One arginine of this target meets three different side chains of the starting binder, which makes it the natural place to begin. It is long, positively charged and set in a loop. The target is inosine-5'-monophosphate dehydrogenase from a euryarchaeon, an enzyme on the route to guanine nucleotides. The binder is an antibody Fv with a heavy chain (HC) and a light chain (LC). Every structure and every binding effect described here is computed; none has been measured, and whether any of these designs really binds is unknown.

Target: MPLRETTRGPRVLDIMDRKVIAIREDEEIRAAAQKLLKGETNHLPVINTTGQLVGIVTTYDISKAVVSPGKASLVRDIMKKKVITTMPEEAVDVAVRKLEQYNISALPVVDGEKRVIGMLTAMNLGKLFGRWLK

Starting binder, HC then LC: VH: QVQLQESGPGLVKPSQTLSLSCTVSGGSVDDDSDTWSWIRQYPGKGLEWIGYIQNSVITNYNPSLKSRITISQHTSENQFSLKLNSVTVADTAVYYCARVDLSGPSAYAFDIWGQGTMVTVSS VL: QSVLTQPPSASGSPGQSVTISCTGTSSDVGLMKYVSWYQHHPGKAPKLIISEATKRASGVPDRFSGSKSGNTASLTVSGLQAEDEAEYYCSSVDSSLRWVFGGGTKLTVL

A model of the two together, with the target as the first chain:
């Protein structure tokens, strides 16, 4: 297995999307759907009242809730509670490996207090790749 | 084009809560690309960043003040606000509201400031 | 203590140039990536003059210029005029998206 020695590559901070669109866990599922559509995004970080990440909800999660007869009305009822994240000082190649390993297309970027400060998405990675081709 | 104006009391007694509002005109406080900050300057000293709100729900606070700060967005009044609990004389300052436009040309810089409002904490 | 260090004062005569430094002292990976400079006349709102260490804000004369080398950003005011007498602050944002300001430099035009 080859050793990797990178200490100076681009960091998540350098490419992450800072226009974060998030939702509180106690908001209704309809509000989450509206935010996803308005923001033209497929992923919403879910936060508690102190701004800490407590989950993630996707367009797929909402679709599943719509087709289930039912009882779910709040974001916390449908969100995934185990969220794979990254941090601003993490190397981009490490964050890319997380996306591949967990077969996901977005990582919330959190600080040491688990506050959401950005998102790393395929679009952000595409912009970085485009800069390298210049 | 976007303008900011602070409002609130000029005098607050020690141990009380300081409450300030910032009115946004020529734009919307509910713009997803903007952060809305409070910044202060103690007389004869430098500027200190207090915190921001973004997207009505995302807040970030100066760690030294975090336990005493609440920043809120009031979309129907096109305002955002600062509450600072348990004030002391050390909180006497000119308070500014300011904007960073994350989509704008001035990356991570406060491109629009209010005129400032003087708050004195005194018994 | 501020993690951005500025000299407390600077001075120059009309027509001369003055340079004000801003040095980051923290190991935070975000610090000094996005440095901005503000001009502050007493009784008025601060005014953005430089963003991203070198980029003049709209309407700012080209006698104001910024540069950065390593952990030090610099603001240079050339062709000093009386109205340039003000306090000058640098600012940066850390990796947790929290802003810090330098302690400020009082520029006197002699």
């Amino acid at each position: 297995m080859p050793l990797r020695e990178t200490t100076r590559g681009p960091r998540v901070l350098d490419i992450m999307d800072r226009k974060v669109i998030a939702i509180r866990e106690d908001e209704e599922i309809r509000a989450a759907a509206q935010k996803l559509l308005k923001g033209e995004t497929n992923h919403l970080p879910v936060i508690n009242t102190t701004g800490q990440l407590v989950g993630i909800v996707t367009t797929y999660d909402i679709s599943k809730a719509v087709v289930s007869p039912g009882k779910a009305s709040l974001v916390r009822d449908i969100m995934k509670k185990k969220v794979i994240t990254t941090m601003p000082e993490e190397a981009v190649d490490v964050a890319v490996r997380k996306l591949e390993q967990y077969n996901i297309s977005a990582l919330p970027v959190v600080d040491g207090e688990k506050r959401v400060i950005g998102m790393l998405t395929a679009m952000n990675l595409g912009k970085l790749f485009g800069r390298w081709l210049k | 084009q976007v303008q900011l104006q602070e409002s609130g009391p000029g005098l607050v007694k020690p141990s009380q809560t300081l409450s300030l509002s910032c009115t946004v005109s020529g734009g919307s406080v509910d713009d997803d690309s903007d952060t809305w900050s409070w910044i202060r300057q103690y007389p004869g000293k430098g500027l200190e960043w207090i915190g921001y709100i973004q997207n009505s729900v995302i807040t970030n606070y100066n760690p030294s003040l975090k336990s005493r700060i609440t920043i809120s967005q009031h979309t129907s009044e096109n305002q955002f606000s600062l509450k600072l609990n348990s004030v002391t004389v050390a909180d006497t300052a000119v308070y500014y509201c300011a904007r960073v436009d994350l989509s704008g040309p001035s990356a991570y810089a406060f491109d629009i400031w209010g005129q400032g409002t003087m708050v004195t904490v005194s018994s | 203590q501020s993690v951005l260090t500025q000299p407390p004062s600077a001075s120059g005569s009309p027509g001369q140039s003055v340079t004000i430094s801003c040095t980051g002292t923290s190991s935070d990976v975000g610090l000094m990536k996005y440095v901005s400079w503000y001009q502050h006349h007493p009784g008025k709102a601060p005014k953005l003059i430089i963003s991203e260490a070198t980029k003049r804000a709209s309407g700012v004369p080209d006698r104001f210029s910024g540069s950065k080398s390593g952990n030090t950003a610099s603001l240079t005011v050339s062709g000093l005029q009386a109205e340039d007498e003000a306090e000058y602050y640098c600012s940066s944002v850390d990796s947790s998206l929290r802003w810090v300001f330098g302690g400020g430099t009082k520029l006197t035009v002699l």

Residues are numbered sequentially along each chain shown, not by an antibody scheme. Residues marked HC or LC belong to the binder.

The arginine is the target's R18. In the starting model, HC Q54 hydrogen-bonds to its backbone, while HC L102 and HC Y108 pack on it. Next to it runs a mostly greasy stretch, V20 to I23, met by the second heavy-chain loop, CDR-H2. Further off lie charged residues: the target's E113, bridged by HC K66 and LC R98, and its D14, bridged by LC K33. Each variant below is compared with the parent, meaning the best design so far.

Variant 1: HC N60Y

HC N60 sits in CDR-H2, where it hydrogen-bonds to the target's R115 and packs against it. The mutation swaps a small amide for a large aromatic ring. Binding verdict, N60Y in the binder: much worsened, by prediction. The model no longer settles on one way of docking, so no new contacts can be read. A likely reason is bulk: tyrosine is far larger than the asparagine that fitted here. The parent stays as it was.

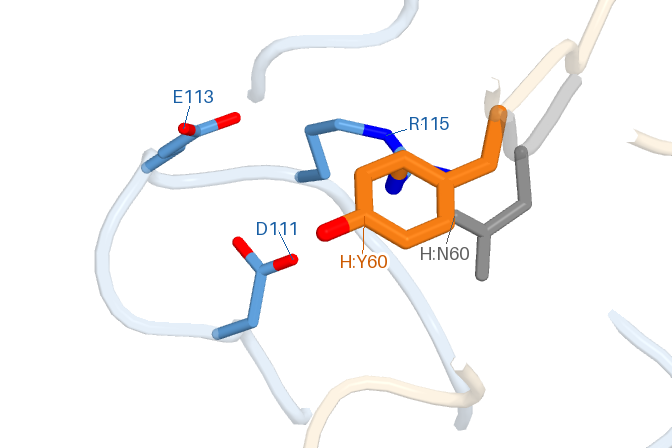
Close-up of HC N60Y with the target's D111, E113 and R115; the old side chain is gray, the new one orange and the target's residues blue. Each close-up shows one of several predicted models, with close polar atoms joined by dashes; the text counts only contacts that most of the models share.

Variant 2: LC S96A

LC S96, in CDR-L3, only grazes the target's D111, R115 and I117. The mutation removes its hydroxyl and leaves a methyl group. S96A yields a binder that, compared to the parent, is predicted to grip the target far less firmly. The docking becomes uncertain, and with contacts this light in the parent, the model offers no clear explanation for so large a loss. The parent is kept.

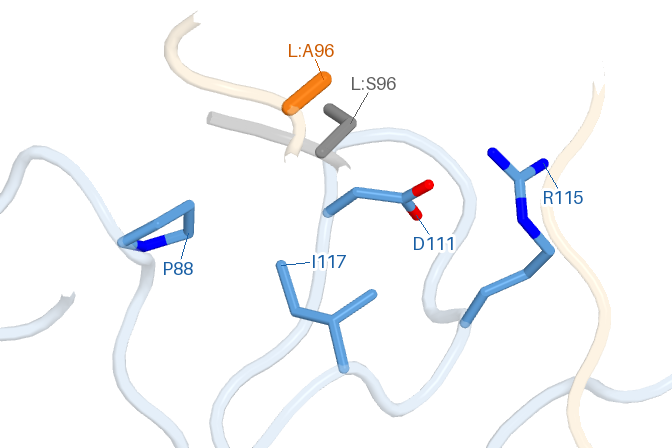
Close-up of LC S96A with the target's P88, D111, R115 and I117.

Variant 3: LC S96T

The same serine, with the same light contacts, now becomes threonine, which keeps the hydroxyl and adds a methyl group. Re: S96T on this binder, the prediction is that it binds the target much more loosely. Again the model finds no dependable placement. Keeping the hydroxyl is evidently not enough in the model, though the contacts don't say why. The parent is unchanged.

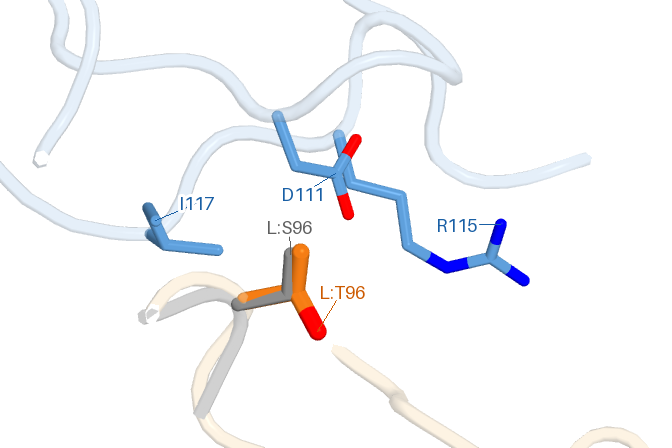
Close-up of LC S96T with the target's D111, R115 and I117.

Variant 4: HC D32L/V57I

Two mutations arrive together. HC D32, in CDR-H1, lies lightly against the target's K19, I21 and K38. HC V57, in CDR-H2, packs on R24 and I47. Predicted binding of this binder to the target, given D32L/V57I, rises. L32 now packs on the target's I21 and K38, and I57 reaches A22 and I23 as well as R24 and I47. Elsewhere, HC N55 trades a hydrogen bond to the backbone of A22 for one to V20, and HC N60 loses its packing on R115. The likely gain is extra greasy surface against a largely nonpolar patch, but the pair was tried together, so neither mutation can claim the credit. Both carry forward in the new parent.

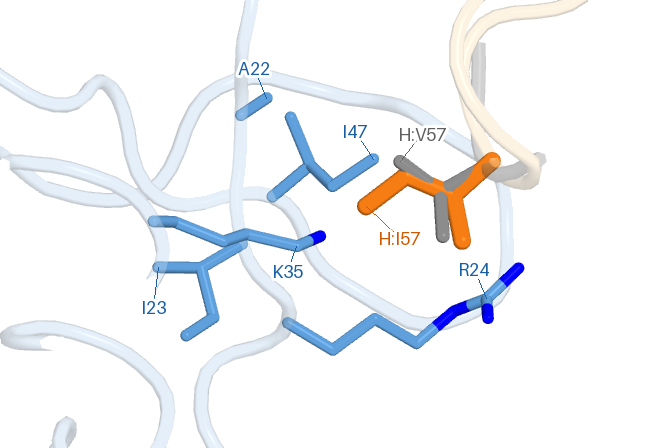
Close-up of HC V57I with the target's A22, I23, R24, K35 and I47.

Variant 5: HC A107R

HC A107, in CDR-H3, has no steady contact with the target in the parent. The mutation puts a long, positively charged side chain there. With A107R introduced, the predicted affinity of the binder for the target falls. This happens despite new contacts: R107 hydrogen-bonds to the backbone of the target's L13 and D14 and packs on R18. HC L102 and HC Y108 gain contacts too, while HC L32 lets go of I21 and K38. One plausible cost is charge, since R107 sits close to the equally positive R18. The parent stands.

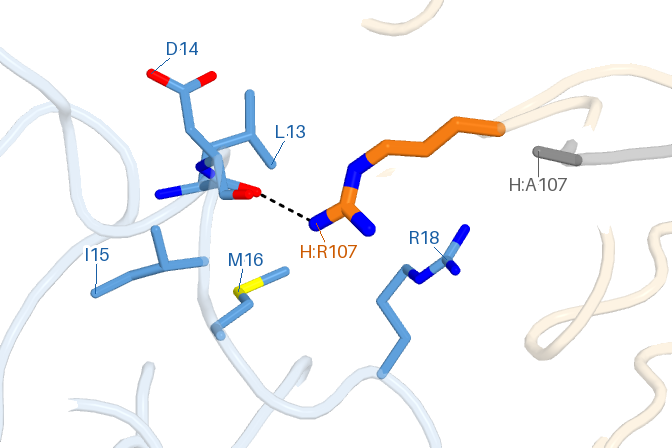
Close-up of HC A107R with the target's L13, D14, I15, M16 and R18.

Variant 6: HC L32P

This mutation returns to CDR-H1, where HC L32 packs on the target's I21 and K38. Think of L32P as a predicted downgrade to binding. Proline only skims K19, and the packing on I21 and K38 is gone. Proline is nonpolar as well, so greasiness alone doesn't seem to be enough; its smaller side chain probably covers less of the target. The parent keeps L32.

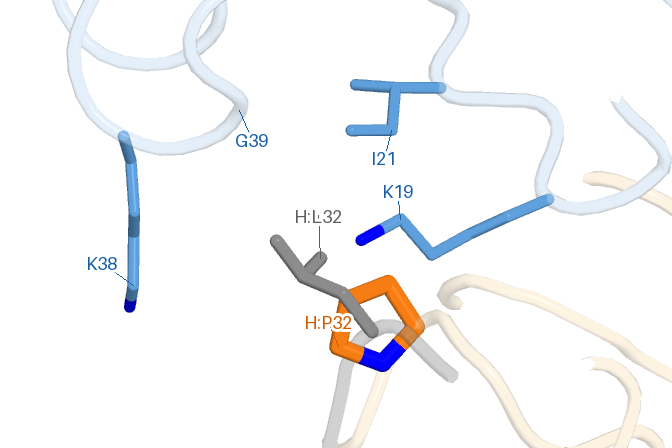
Close-up of HC L32P with the target's K19, I21, K38 and G39.

Variant 7: HC I57K

HC I57, in CDR-H2, packs on the target's A22, I23, R24 and I47. Lysine is similar in reach but carries a positive charge. Binding verdict, I57K in the binder: much worsened, by prediction. The modelled pose falls apart, leaving no contacts to interpret. A charged group probably suits these nonpolar neighbors badly, and the target's R24 is positive too. I57 remains in the parent.

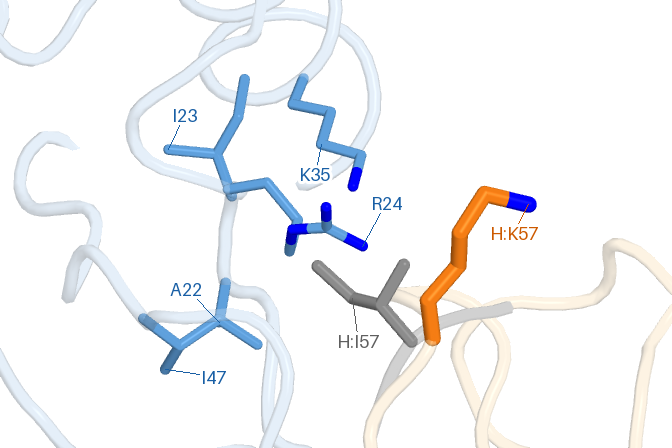
Close-up of HC I57K with the target's A22, I23, R24, K35 and I47.

Variant 8: HC I57F

The same isoleucine, with the same four neighbors, now becomes a flat aromatic ring. I57F yields a binder that, compared to the parent, is predicted to grip the target less firmly. F57 still packs on I23, R24 and I47 but loses A22, and HC Q54 loses its hydrogen bond to the backbone of R18. Phenylalanine is greasy enough, so size and shape are the likelier problem. The parent is retained.

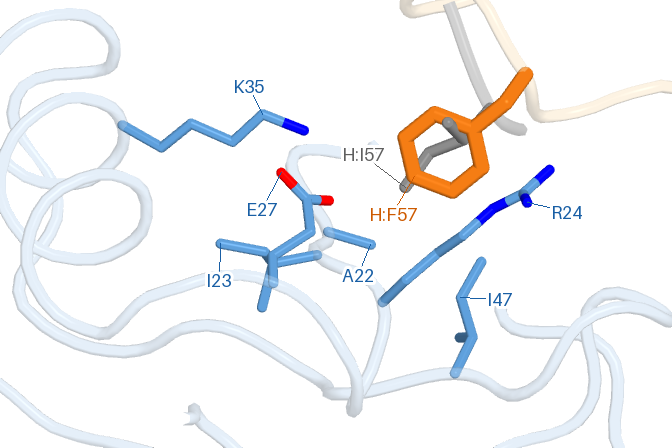
Close-up of HC I57F with the target's A22, I23, R24, E27, K35 and I47.

Variant 9: LC S95A/R98W

Both mutations fall in CDR-L3. LC S95 packs on the target's P88. LC R98 forms a salt bridge with E113, although it also lies near the like-charged R115. Re: S95A/R98W on this binder, the prediction is looser binding to the target. A95 keeps P88 and adds E89, whereas W98 finds no steady partner. The lost salt bridge is a reasonable suspect, since tryptophan has no charge to offer E113, but the two mutations were not separated. Neither is kept.

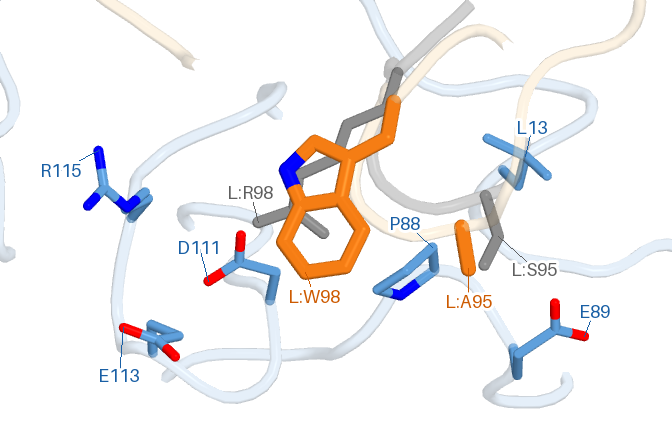
Close-up of LC S95A/R98W with the target's L13, P88, E89, D111, E113 and R115.

Variant 10: HC V100T/Y108L

Here two CDR-H3 positions change. HC V100 has no steady contact with the target, while HC Y108 packs on R18. Predicted binding of this binder to the target, given V100T/Y108L, drops sharply. No trustworthy docking emerges. Y108L takes an aromatic ring away from R18, which may matter, but this pair alone can't say how the loss divides between the two. The parent is unchanged.

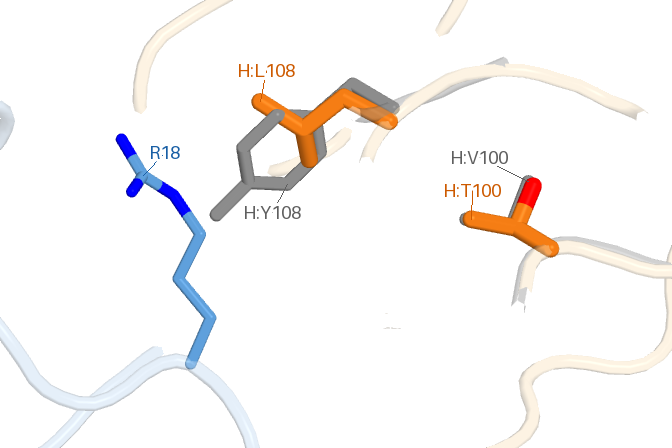
Close-up of HC V100T/Y108L, laid onto the earlier design's pose, with the target's R18.

Variant 11: HC Q54D

The side chain of HC Q54, in CDR-H2, hydrogen-bonds to the backbone of the target's R18. Aspartate is shorter and negatively charged. With Q54D introduced, the predicted affinity of the binder for the target falls steeply. The model can't place the binder with confidence. One might expect a negative charge near R18 to help, but the parent's contact is with backbone, and the shorter side chain may not reach it. Q54 stays.

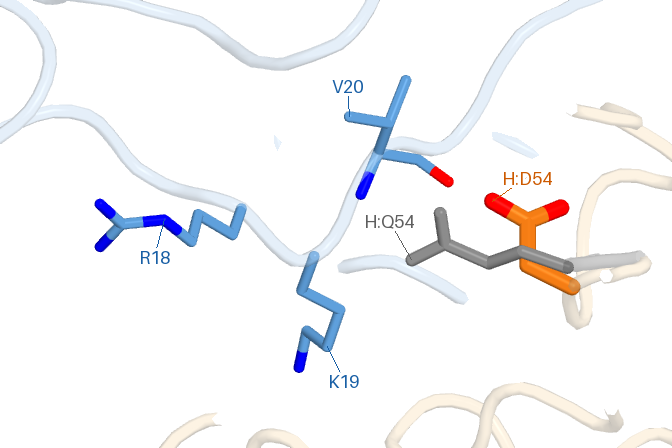
Close-up of HC Q54D, laid onto the earlier design's pose, with the target's R18, K19 and V20.

Variant 12: LC S95M

LC S95, in CDR-L3, packs only on the target's P88. Methionine is longer, flexible and nonpolar. Think of S95M as a predicted upgrade to binding. M95 packs on R11, L13, P88 and E89. The backbone of LC G30 also gains a hydrogen bond to R11, and HC L32 exchanges I21 for K19. The longer side chain probably helps by covering more of the target. M95 joins the parent.

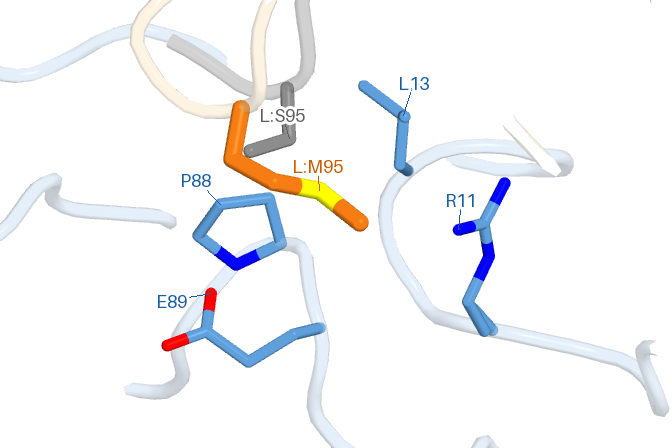
Close-up of LC S95M with the target's R11, L13, P88 and E89.

Variant 13: LC Y34F

LC Y34, in CDR-L1, hydrogen-bonds to the target's D14. The mutation removes just the hydroxyl and keeps the ring. Binding verdict, Y34F in the binder: much worsened, by prediction. F34 packs on L13, and HC L32 regains I21, yet neither makes up the difference. The missing hydrogen bond to D14 is the likely cause, since the ring itself is still there. The parent keeps Y34.

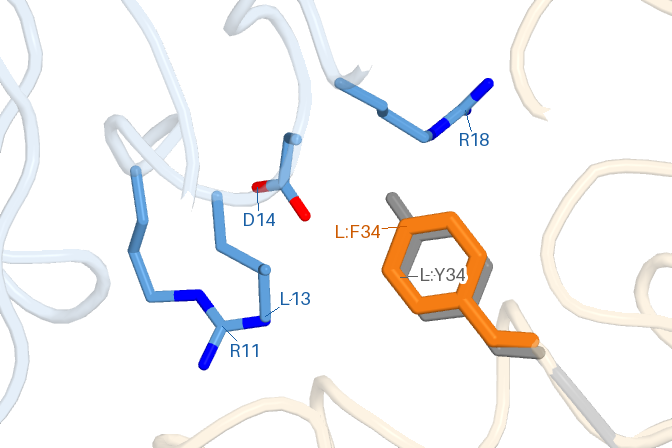
Close-up of LC Y34F with the target's R11, L13, D14 and R18.

Variant 14: LC S96R

LC S96, in CDR-L3, packs on the target's D111 in the current parent. Arginine brings length and a positive charge toward that acidic residue. S96R yields a binder that, compared to the parent, is predicted to grip the target far less firmly. R96 still packs on D111, but no salt bridge appears, and HC K66 now sits near the like-charged R115. That repulsion may contribute, though it hardly accounts for so large a drop. S96 stays.

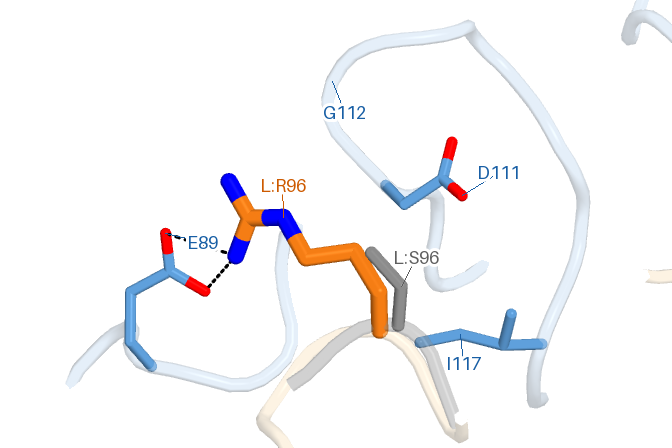
Close-up of LC S96R with the target's E89, D111, G112 and I117.

Variant 15: LC M95E

LC M95 packs on the target's R11, L13, P88 and E89. Glutamate is of similar length but negatively charged. Re: M95E on this binder, the prediction is that it binds the target much more loosely. E95 keeps only P88, and HC K66 again lies close to R115. A charged side chain is probably a poor replacement for nonpolar packing, especially with the target's own E89 nearby. The parent holds on to M95.

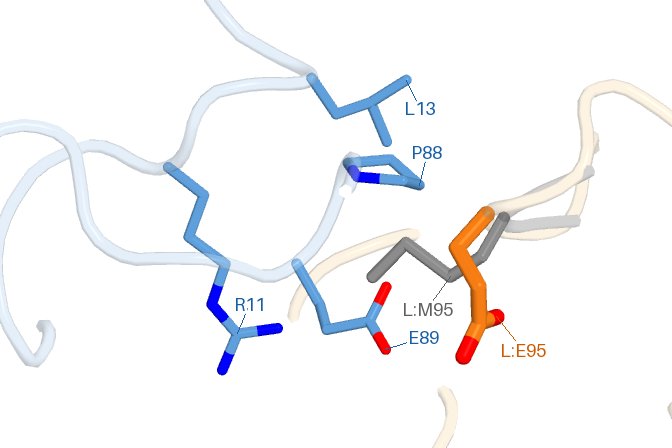
Close-up of LC M95E with the target's R11, L13, P88 and E89.

Variant 16: HC T35D

HC T35, in CDR-H1, makes no steady contact with the target. The mutation replaces a small neutral side chain with a negative one. Predicted binding of this binder to the target, given T35D, rises. D35 forms a salt bridge with R18, the most direct explanation for the gain. HC L32 also moves from K19 back to I21, and LC Y34 adds a hydrogen bond to the backbone of L13. D35 enters the parent.

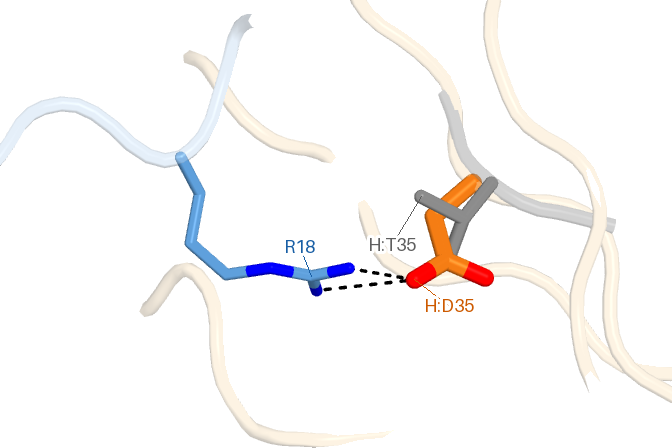
Close-up of HC T35D with the target's R18.

Variant 17: HC Y108L

HC Y108, in CDR-H3, packs on the target's L13 and R18 in this parent. The mutation, seen earlier alongside V100T, is now tested alone. With Y108L introduced, the predicted affinity of the binder for the target falls. L108 only brushes R18, HC L102 loses K19, and LC Y34 loses its hydrogen bond to the backbone of L13. Leucine is greasy but smaller and not aromatic, so it likely covers R18 less well. The parent keeps Y108.

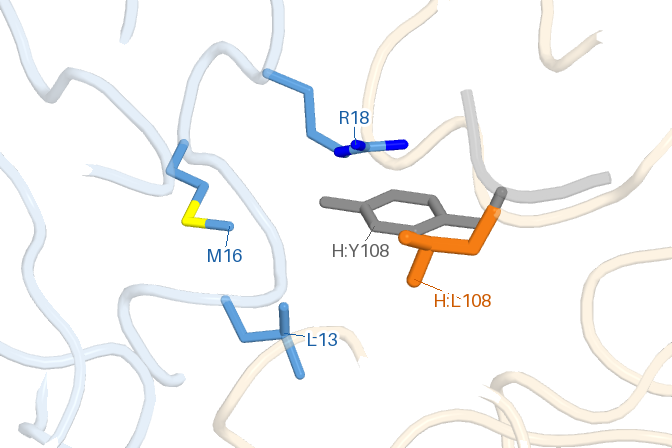
Close-up of HC Y108L with the target's L13, M16 and R18.

The best design

The best design is the parent from the T35D variant. It carries HC D32L, T35D and V57I with LC S95M, and it is predicted to bind far better than the starting binder.

Final binder, HC then LC: VH: QVQLQESGPGLVKPSQTLSLSCTVSGGSVDDLSDDWSWIRQYPGKGLEWIGYIQNSIITNYNPSLKSRITISQHTSENQFSLKLNSVTVADTAVYYCARVDLSGPSAYAFDIWGQGTMVTVSS VL: QSVLTQPPSASGSPGQSVTISCTGTSSDVGLMKYVSWYQHHPGKAPKLIISEATKRASGVPDRFSGSKSGNTASLTVSGLQAEDEAEYYCSSVDMSLRWVFGGGTKLTVL

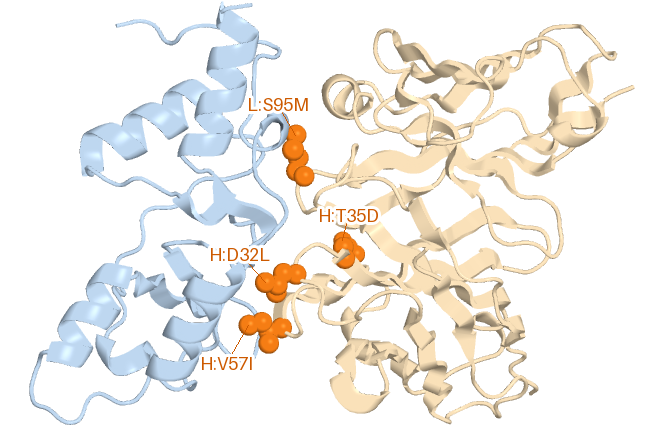
The whole final complex, with the target pale blue, the binder pale orange and the side chains that differ from the start shown as orange spheres.

What this target wants from a binder

The predictions favor treating the target's R18 as the anchor. It wants a negative charge at HC 35, the aromatic ring of Y108 packed against it, and the side chain of HC Q54 on its backbone. Acid is not welcome everywhere nearby: Q54D is predicted to be much worse. Nor is more positive charge, if A107R is a guide.

Beside it, the A22, I23 and I47 patch favors a branched aliphatic side chain at HC 57. Isoleucine scores well there, though it came in with D32L; lysine and phenylalanine both lose ground. Leucine at HC 32 is preferred to proline, but its own share of that joint gain remains unknown.

On the light-chain side, a long nonpolar side chain at LC 95 suits R11, L13, P88 and E89, and glutamate does not. LC Y34 needs its hydroxyl as well as its ring. LC S96 is best left alone: alanine, threonine and arginine are all predicted to be much worse, for reasons the contacts don't settle. HC N60 should not become tyrosine. Keeping LC R98 opposite E113 is sensible, but that advice is tentative, because its only replacement came together with S95A.